# Reshaping a nanobody against a bacterial zinc-binding protein

The starting design was a 113-residue nanobody that lay across two helices, a loop and a strand of its target, a zinc-binding protein from the Terrabacteria group (possibly just one domain of it). Every structure and outcome here was computed, with no binding measurements involved.

Target sequence: MDDRKVYVIPCSGIGKATASVGREATYRVVEDERPGCADTICLGLLTLGDEEAEAKLQEADVITIDGCAKDCARKNVEASGKPPTISHRVHDYLKEHRDLKPETVLDIGEGGRKLADVIAADIAEEIDELRNECGDPCAGEDE

Starting nanobody: EVQLVESGGGVVQPGGSLRLSCVASRIIVSLHNMAWYRQTPGNQRDWLATILDSGTLFYADSVKGRFTVSRDNAKNTVYLQMNSLRPEDTALYYCRDDYHLYWGQGTLVTVSS

This is the structural model for those sequences.
């Protein structure tokens, strides 16, 4: 209850640079912004119905990031029986940051990296809010 | 800023029923996943039920078969119909959308004889 991680799950898309932005934002949150409080799970495990992965999600808050309107990450989490706590689409961020366009799927460029930073900052704040709601802030919140 | 206002709580005997309402402003409830949670003192909020933008319904095992989530798009309102209430359903009940992390004051449900 007290040290439970918030799971951030990006879509696995390899055909769109916006999916790559979502994965970059996920790594930024898990490795840099909220290490020890946030983690991720391979979306393919949810598609396979992996029991350990599904059990982790049943007791945790989950944030999804989708790179296209097909909402694969959101829908795979829904299929596990508990919809995500919060769902993001990278395109919603592009609408608000038209100058931060990602370049390619392999190298999202300066615009893509800045867009990932914006998304990661929002998600980090969401994680703080979710943990603070129960009086159990993230370990190392000063980081 | 989005505001969600819960109402309909009260005191009810075991086996009774209540319908909770969540009136939304500055979001359209039919375009979001809308969820109900509850909280007892000293515990984390427990997820209970969600209605997806598509209308698909999900329920926690603890309430499946007893609680029904629904919405009225014309009133921009989400409902939680609670039947066969038990003393362990006593809690403060909250609604939330999938887009914002704001909690209102909630509505208190007390189930006691």
């Amino acid at each position: 209850m007290d040290d439970r991680k918030v799971y951030v799950i990006p879509c696995s898309g390899i055909g769109k640079a916006t999916a790559s932005v979502g994965r970059e934002a996920t790594y930024r949150v898990v490795e840099d912004e909220r290490p020890g409080c946030a983690d991720t799970i391979c979306l393919g495990l949810l598609t396979l119905g992996d029991e350990e992965a599904e059990a982790k999600l049943q007791e945790a808050d989950v944030i999804t990031i989708d790179g296209c309107a097909k909402d694969c990450a959101r829908k795979n989490v829904e299929a596990s029986g508990k919809p995500p706590t919060i769902s993001h689409r990278v395109h919603d961020y592009l609408k608000e940051h038209r100058d931060l366009k990602p370049e390619t799927v392999l190298d999202i460029g300066e615009g893509g990296r800045k867009l990932a930073d914006v998304i990661a900052a929002d998600i980090a704040e969401e994680i703080d809010e979710l943990r603070n709601e129960c009086g159990d802030p993230c370990a190392g919140e000063d980081e | 800023e989005v505001q969600l206002v819960e109402s309909g709580g009260g005191v009810v005997q075991p086996g009774g029923s209540l319908r909770l309402s969540c009136v939304a402003s500055r979001i359209i409830v039919s375009l979001h996943n809308m969820a109900w949670y509850r909280q007892t003192p000293g515990n984390q909020r427990d997820w209970l039920a969600t209605i997806l933008d598509s209308g698909t319904l999900f329920y926690a095992d603890s309430v499946k078969g007893r609680f029904t989530v629904s919405r009225d798009n014309a009133k921009n309102t989400v409902y939680l119909q609670m039947n066969s209430l038990r003393p362990e359903d006593t809690a403060l009940y909250y609604c939330r959308d999938d887009y914002h992390l704001y909690w209102g004051q909630g509505t208190l449900v007390t189930v006691s004889s």

Numbering runs sequentially along each chain rather than following an antibody scheme.

The nanobody's Asn33, in CDR1, hydrogen-bonded to Glu78 on a target helix. From CDR2, Thr50, Leu52 and Phe58 gathered around the target's Pro83 in the following loop, with framework Trp47 alongside. In CDR3, Asp98 paired backbone to backbone with Ser87 on the target's strand, and Leu101 lay between that strand and another helix. Framework Arg45 and Trp103 reached the target's Glu133.

Each candidate was made from the best design so far, called the template, and compared with it.

## Around the target's Pro83 loop and Ser87 strand

The first candidate put leucine in place of Thr50 in CDR2, and computed binding went down sharply. Threonine had rested against the target's Pro83, whereas the leucine version could not be placed reliably on the target. Leucine is longer and has no hydroxyl, so crowding or the loss of polarity may have been responsible.

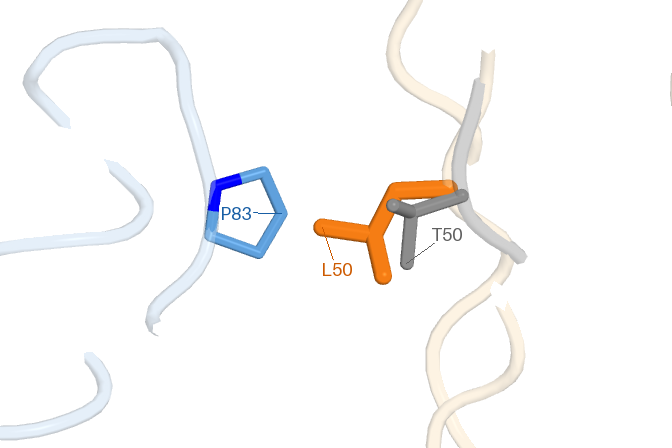
Leucine in place of Thr50, overlaid on the earlier pose near Pro83, with the old side chain in gray, the new one in orange and the target in blue. The close-ups each come from a single predicted structure, whose polar contacts are dashed; the discussion ignores those that don't recur across predictions.

Tyrosine in place of Arg96, in CDR3, was predicted to be very harmful. The arginine had only grazed the target's Thr85, Leu130 and Glu133, and with tyrosine no convincing complex emerged. Such light contacts explain little, though a broad, rigid ring may not fit where a flexible chain could bend away.

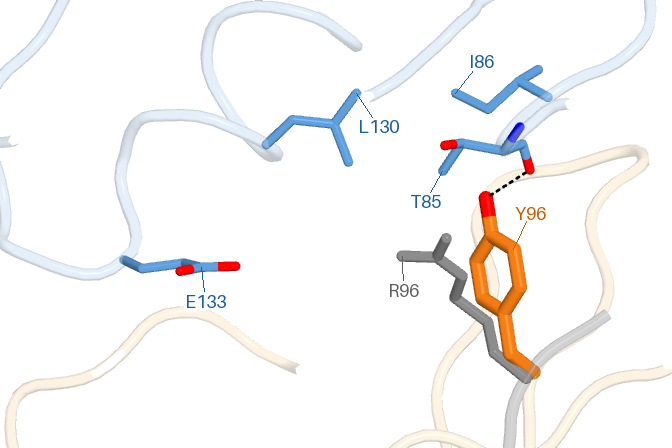
Tyrosine in place of Arg96, with the target's Thr85, Ile86, Leu130 and Glu133.

A candidate combining aspartate in place of Asn33 with glutamine in place of Asp53 came out behind in the prediction. Asn33 had hydrogen-bonded to the target's Glu78, while Asp53, in CDR2, had no consistent partner. The new pose was uncertain. An acid facing Glu78 could be repelled, but the two replacements could not be judged separately.

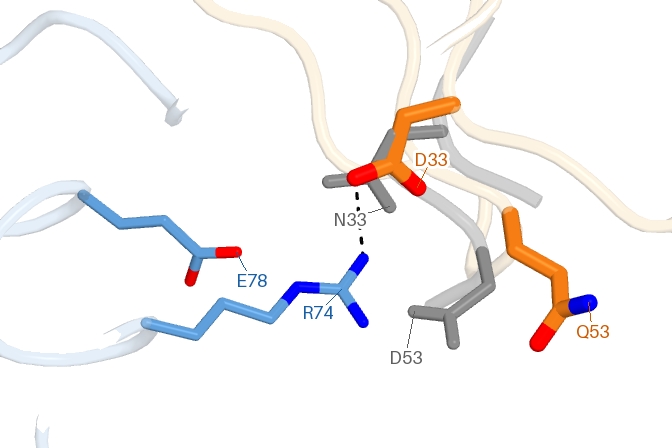
Aspartate in place of Asn33 and glutamine in place of Asp53, with the target's Arg74 and Glu78.

With tyrosine in place of Asp98 in CDR3, computed binding went down. The aspartate's backbone had hydrogen-bonded to that of the target's Ser87, and the candidate had no dependable pose. Tyrosine offers the same backbone groups, so its bulk or its lack of charge probably upset the arrangement.

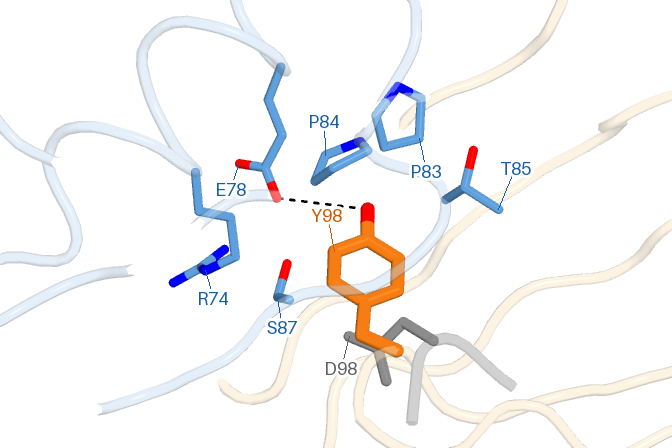
Tyrosine in place of Asp98, with the target's Arg74, Glu78, Pro83, Pro84, Thr85 and Ser87.

Tyrosine in place of Phe58, in CDR2, was predicted to be helpful. Like phenylalanine, it lay against the target's Glu78, Gly81 and Pro83, but it also formed a hydrogen bond to the Glu78 backbone. The added hydroxyl seemed to supply a polar contact without disturbing the ring's fit. This candidate became the template.

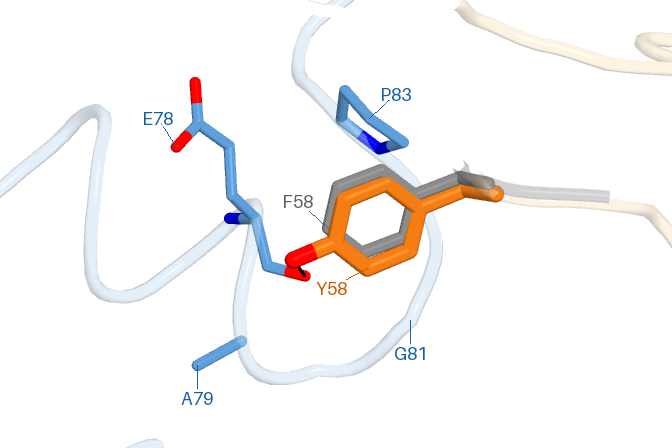
Tyrosine in place of Phe58, with the target's Glu78, Ala79, Gly81 and Pro83.

Lysine in place of Tyr99, in CDR3, came out ahead in the prediction. The tyrosine had merely brushed the target's Ile86 and Ser87. Lysine hydrogen-bonded to the Ser87 backbone, although the binder's Arg96 lost a bond that it made to the Thr85 backbone in the template. A flexible, positive side chain may suit this generally acidic target, and Lys99 was carried forward.

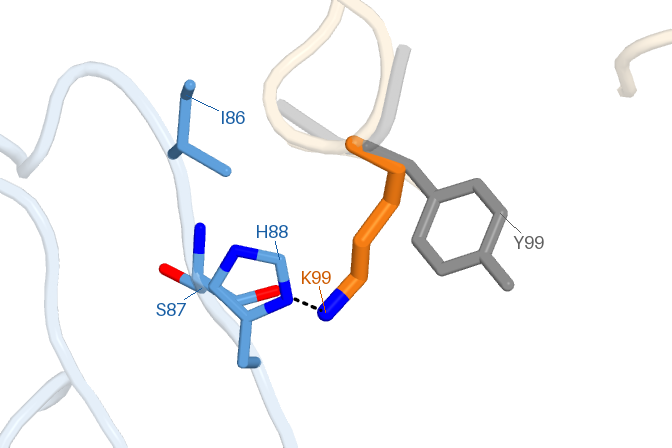
Lysine in place of Tyr99, with the target's Ile86, Ser87 and His88.

## CDR2 against Glu78 and Pro83

Leucine in place of Thr50 was tried again, now alongside Tyr58 and Lys99, and computed binding dropped steeply. Threonine's contact with the target's Pro83 once more gave way to an unresolved pose. The same result on two templates suggested a local problem with leucine.

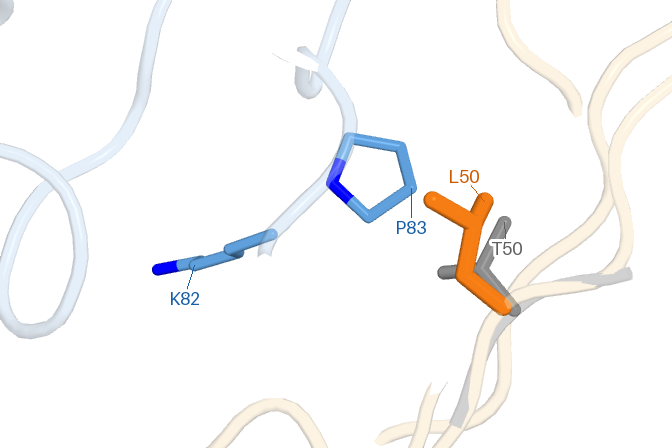
Leucine in place of Thr50, overlaid on the earlier pose beside the target's Lys82 and Pro83.

Glycine in place of Tyr58 fell far behind in the prediction. It removed the ring that had covered the target's Glu78, Gly81 and Pro83, along with the hydrogen bond to the Glu78 backbone, and no reliable placement was found. Aromatic rings stack well on proline and exposed backbone, and glycine has no side chain to substitute.

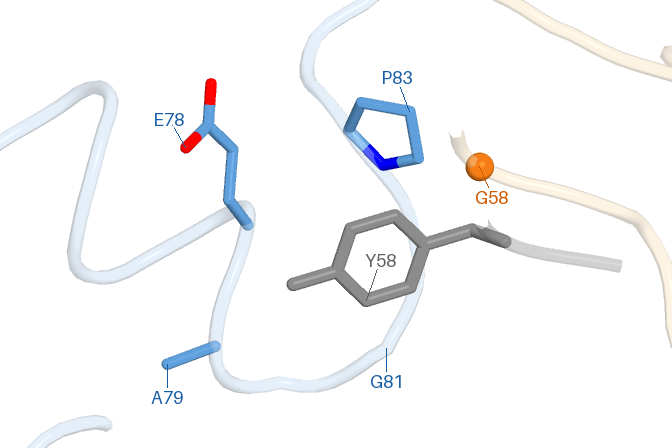
Glycine in place of Tyr58, with the target's Glu78, Ala79, Gly81 and Pro83.

Aspartate in place of Asn33, together with phenylalanine in place of Tyr58, was predicted to be harmful. Where Asn33 had hydrogen-bonded to the target's Glu78, Asp33 now set one negative charge near another. Phe58 kept the ring contacts but lost the bond to the Glu78 backbone. Elsewhere, the binder's Arg96 settled against Ile86 and its Leu101 left Leu130. Charge repulsion was plausible, but returning to phenylalanine undid an earlier gain and might alone have explained the decline.

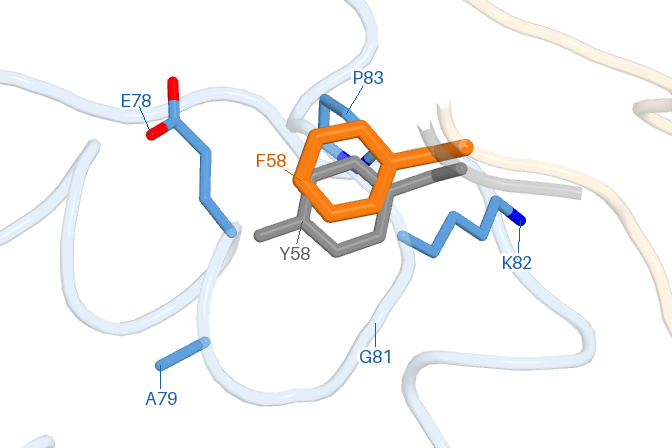
Phenylalanine in place of Tyr58, with the target's Glu78, Ala79, Gly81, Lys82 and Pro83.

Computed binding went down heavily with tyrosine in place of Leu52. Leucine had nestled against the target's Glu78 and Pro83, while the tyrosine candidate found no clear pose. The space between helix and loop was probably too tight for a ring.

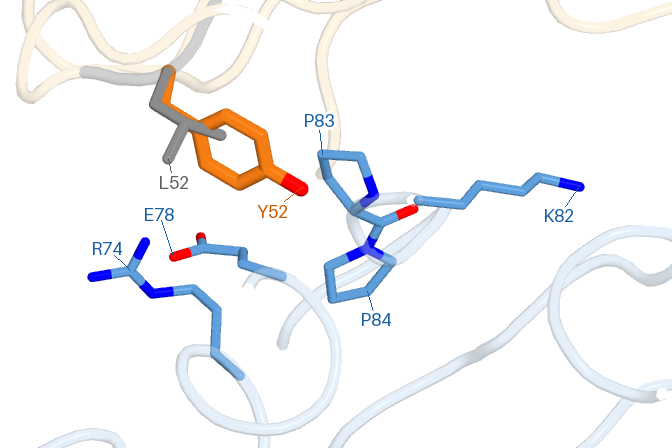
Tyrosine in place of Leu52, overlaid on the earlier pose with the target's Arg74, Glu78, Lys82, Pro83 and Pro84.

With isoleucine in place of Leu52, computed binding went up. Both side chains touched the target's Glu78 and Pro83, and the binder's Tyr58 actually lost its hydrogen bond to the Glu78 backbone, so the contacts did not explain the gain. Isoleucine branches closer to the backbone and may have fitted more snugly. Ile52 joined the template.

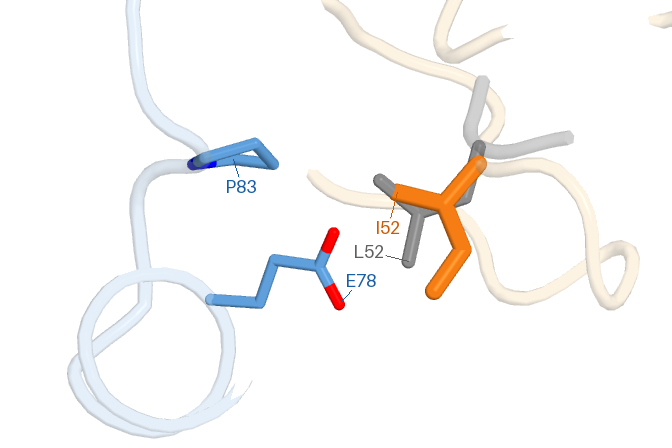
Isoleucine in place of Leu52, with the target's Glu78 and Pro83.

## CDR3 and the helix carrying Leu130

Tyrosine in place of His100 was predicted to be harmless, leaving computed binding about level. Neither residue kept in contact with the target, which probably explained the indifference. The template retained histidine.

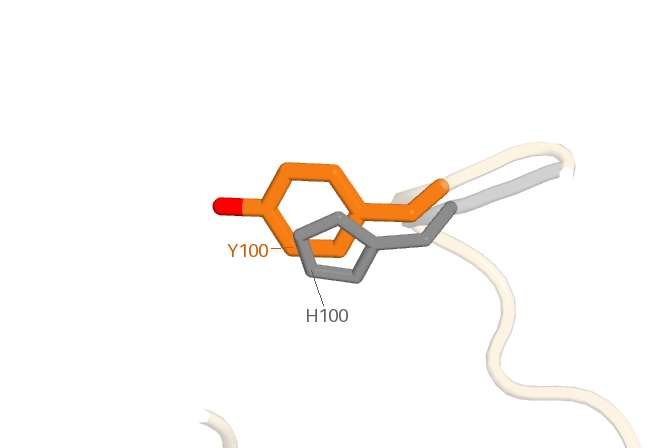
Tyrosine in place of His100, with no target residue close enough to be drawn.

Next door, aspartate in place of Leu101 came out far behind in the prediction. Leucine had pressed against the target's Ile86, Glu126, Glu129 and Leu130, and without it the nanobody had no trustworthy pose. Aspartate was likely a double mismatch, offering little to the two hydrophobic residues while bringing a negative charge toward the glutamates.

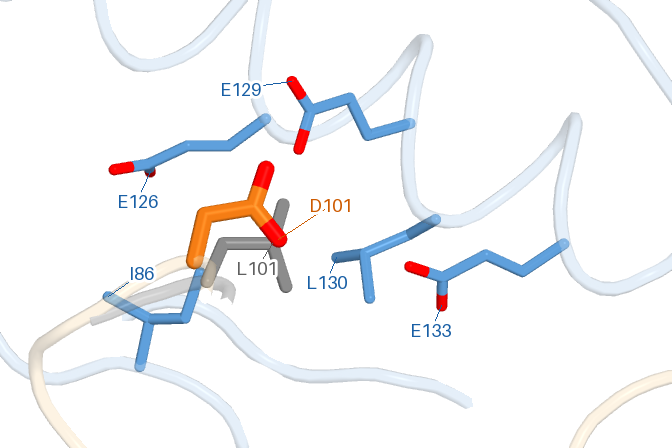
Aspartate in place of Leu101, overlaid on the earlier pose with the target's Ile86, Glu126, Glu129, Leu130 and Glu133.

## Across the helix, loop and strand

Glutamine in place of Ile52 was predicted to be severely harmful. It traded isoleucine's packing against the target's Glu78 and Pro83 for a hydrogen bond to Glu78. The binder's Asp53 also lost a salt bridge that it made with the target's Arg74 in the template. A new hydrogen bond apparently could not repay those losses, in keeping with a position that suited compact hydrophobic residues.

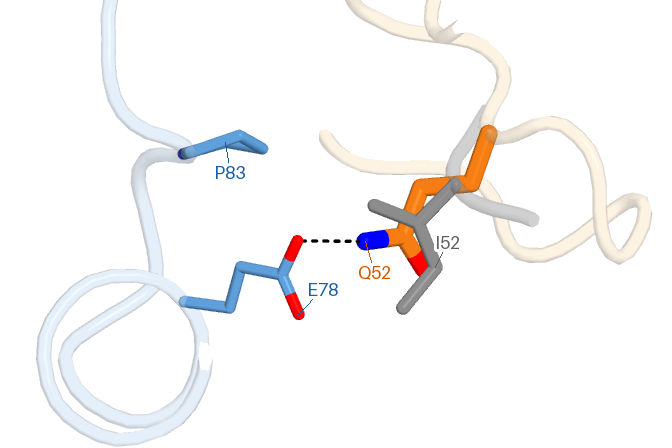
Glutamine in place of Ile52, with the target's Glu78 and Pro83.

Phenylalanine in place of Asp98 sent computed binding far down. The template's backbone pairing with the target's Ser87 was replaced by an uncertain pose. Both aromatics had now done poorly here, suggesting that the trouble lay in ring bulk or the missing acid rather than in tyrosine's hydroxyl.

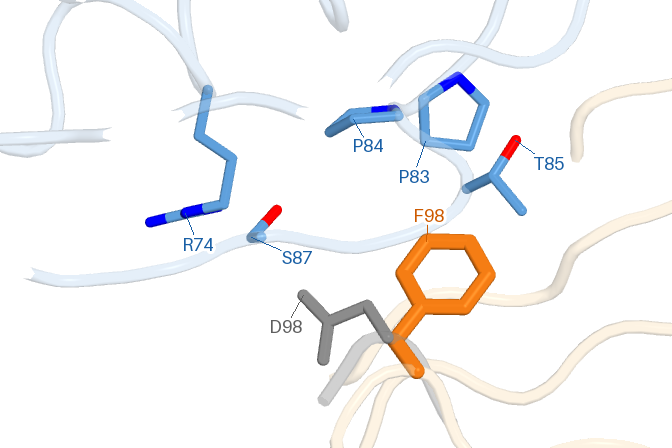
Phenylalanine in place of Asp98, with the target's Arg74, Pro83, Pro84, Thr85 and Ser87.

The candidate with asparagine in place of Tyr58 trailed by a wide margin in the prediction. Asparagine still touched the target's Gly81 and Pro83 but no longer reached Glu78. Taken with the glycine and phenylalanine results, this suggested that the ring's broad surface mattered most at this position.

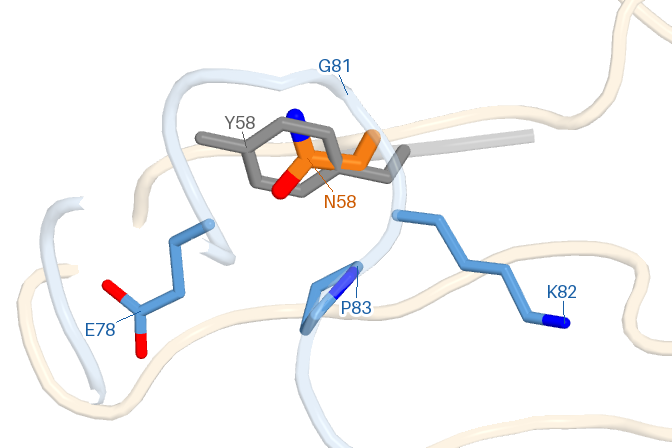
Asparagine in place of Tyr58, with the target's Glu78, Gly81, Lys82 and Pro83.

Serine in place of His32, in CDR1, combined with glycine in place of Arg96, came out ahead in the prediction. Position 32 had no lasting target contact before or after. Glycine gave up arginine's glancing contacts with the target's Thr85, Leu130 and Glu133, and the binder's Lys99 lost its bond to the Ser87 backbone. The contacts did not account for the gain. Smaller residues may have let the loops settle, but neither replacement could be credited alone. Both were kept.

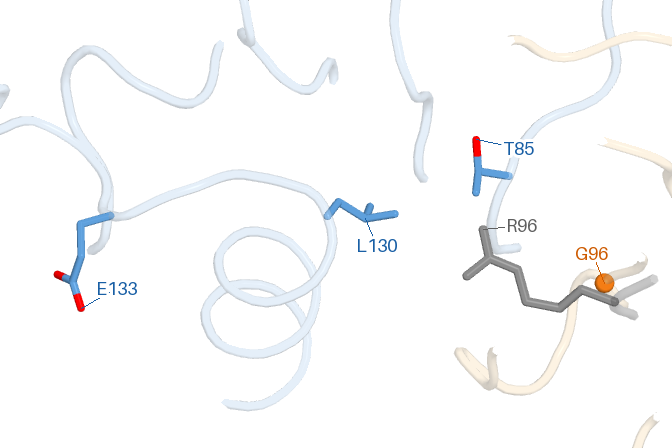
Glycine in place of Arg96, with the target's Thr85, Leu130 and Glu133.

## The resulting interface

That last candidate was the best overall, carrying Ser32, Ile52, Tyr58, Gly96 and Lys99. Its computed binding was far above that of the starting design, and its interface was predicted with confidence.

Final nanobody: EVQLVESGGGVVQPGGSLRLSCVASRIIVSLSNMAWYRQTPGNQRDWLATIIDSGTLYYADSVKGRFTVSRDNAKNTVYLQMNSLRPEDTALYYCGDDKHLYWGQGTLVTVSS

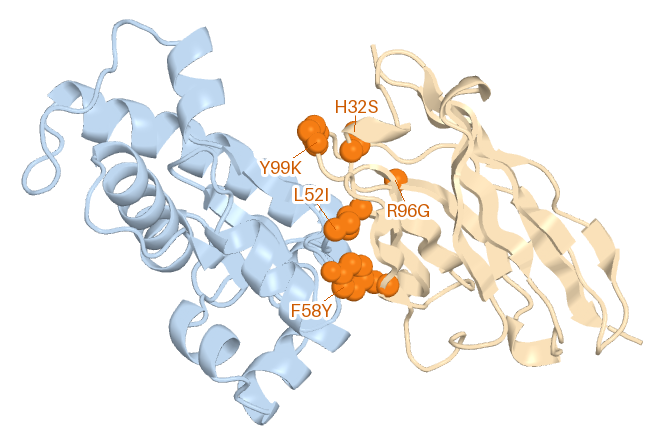
The whole final complex, with the target in pale blue, the binder in pale orange and side chains that differ from the start as orange spheres.

## What this target wants from a binder

The predictions favored close, largely nonpolar packing around the target's Glu78 and Pro83. That meant an aromatic ring at binder position 58, preferably tyrosine, a compact hydrophobic residue at 52, preferably isoleucine, and threonine rather than leucine at 50. Glycine or asparagine at 58, and tyrosine or glutamine at 52, were strongly disfavored.

On the other side of the interface, they favored leucine over an acid at binder position 101, facing the target's Ile86 and Leu130, and aspartate over aromatics at 98, where the backbone paired with Ser87. Lysine was preferred to tyrosine at 99. Tyrosine was one to avoid at 96, where glycine did well in company with Ser32.

The final model also held the binder's Asn33 in a hydrogen bond with Glu78 and its Asp53 in a salt bridge with Arg74. Both looked worth keeping, though neither was changed alone. The hydrogen bonds gained by Tyr58 and Lys99 disappeared as computed binding rose further, so the predictions appeared to favor side chains of the right size and shape over any single added bond.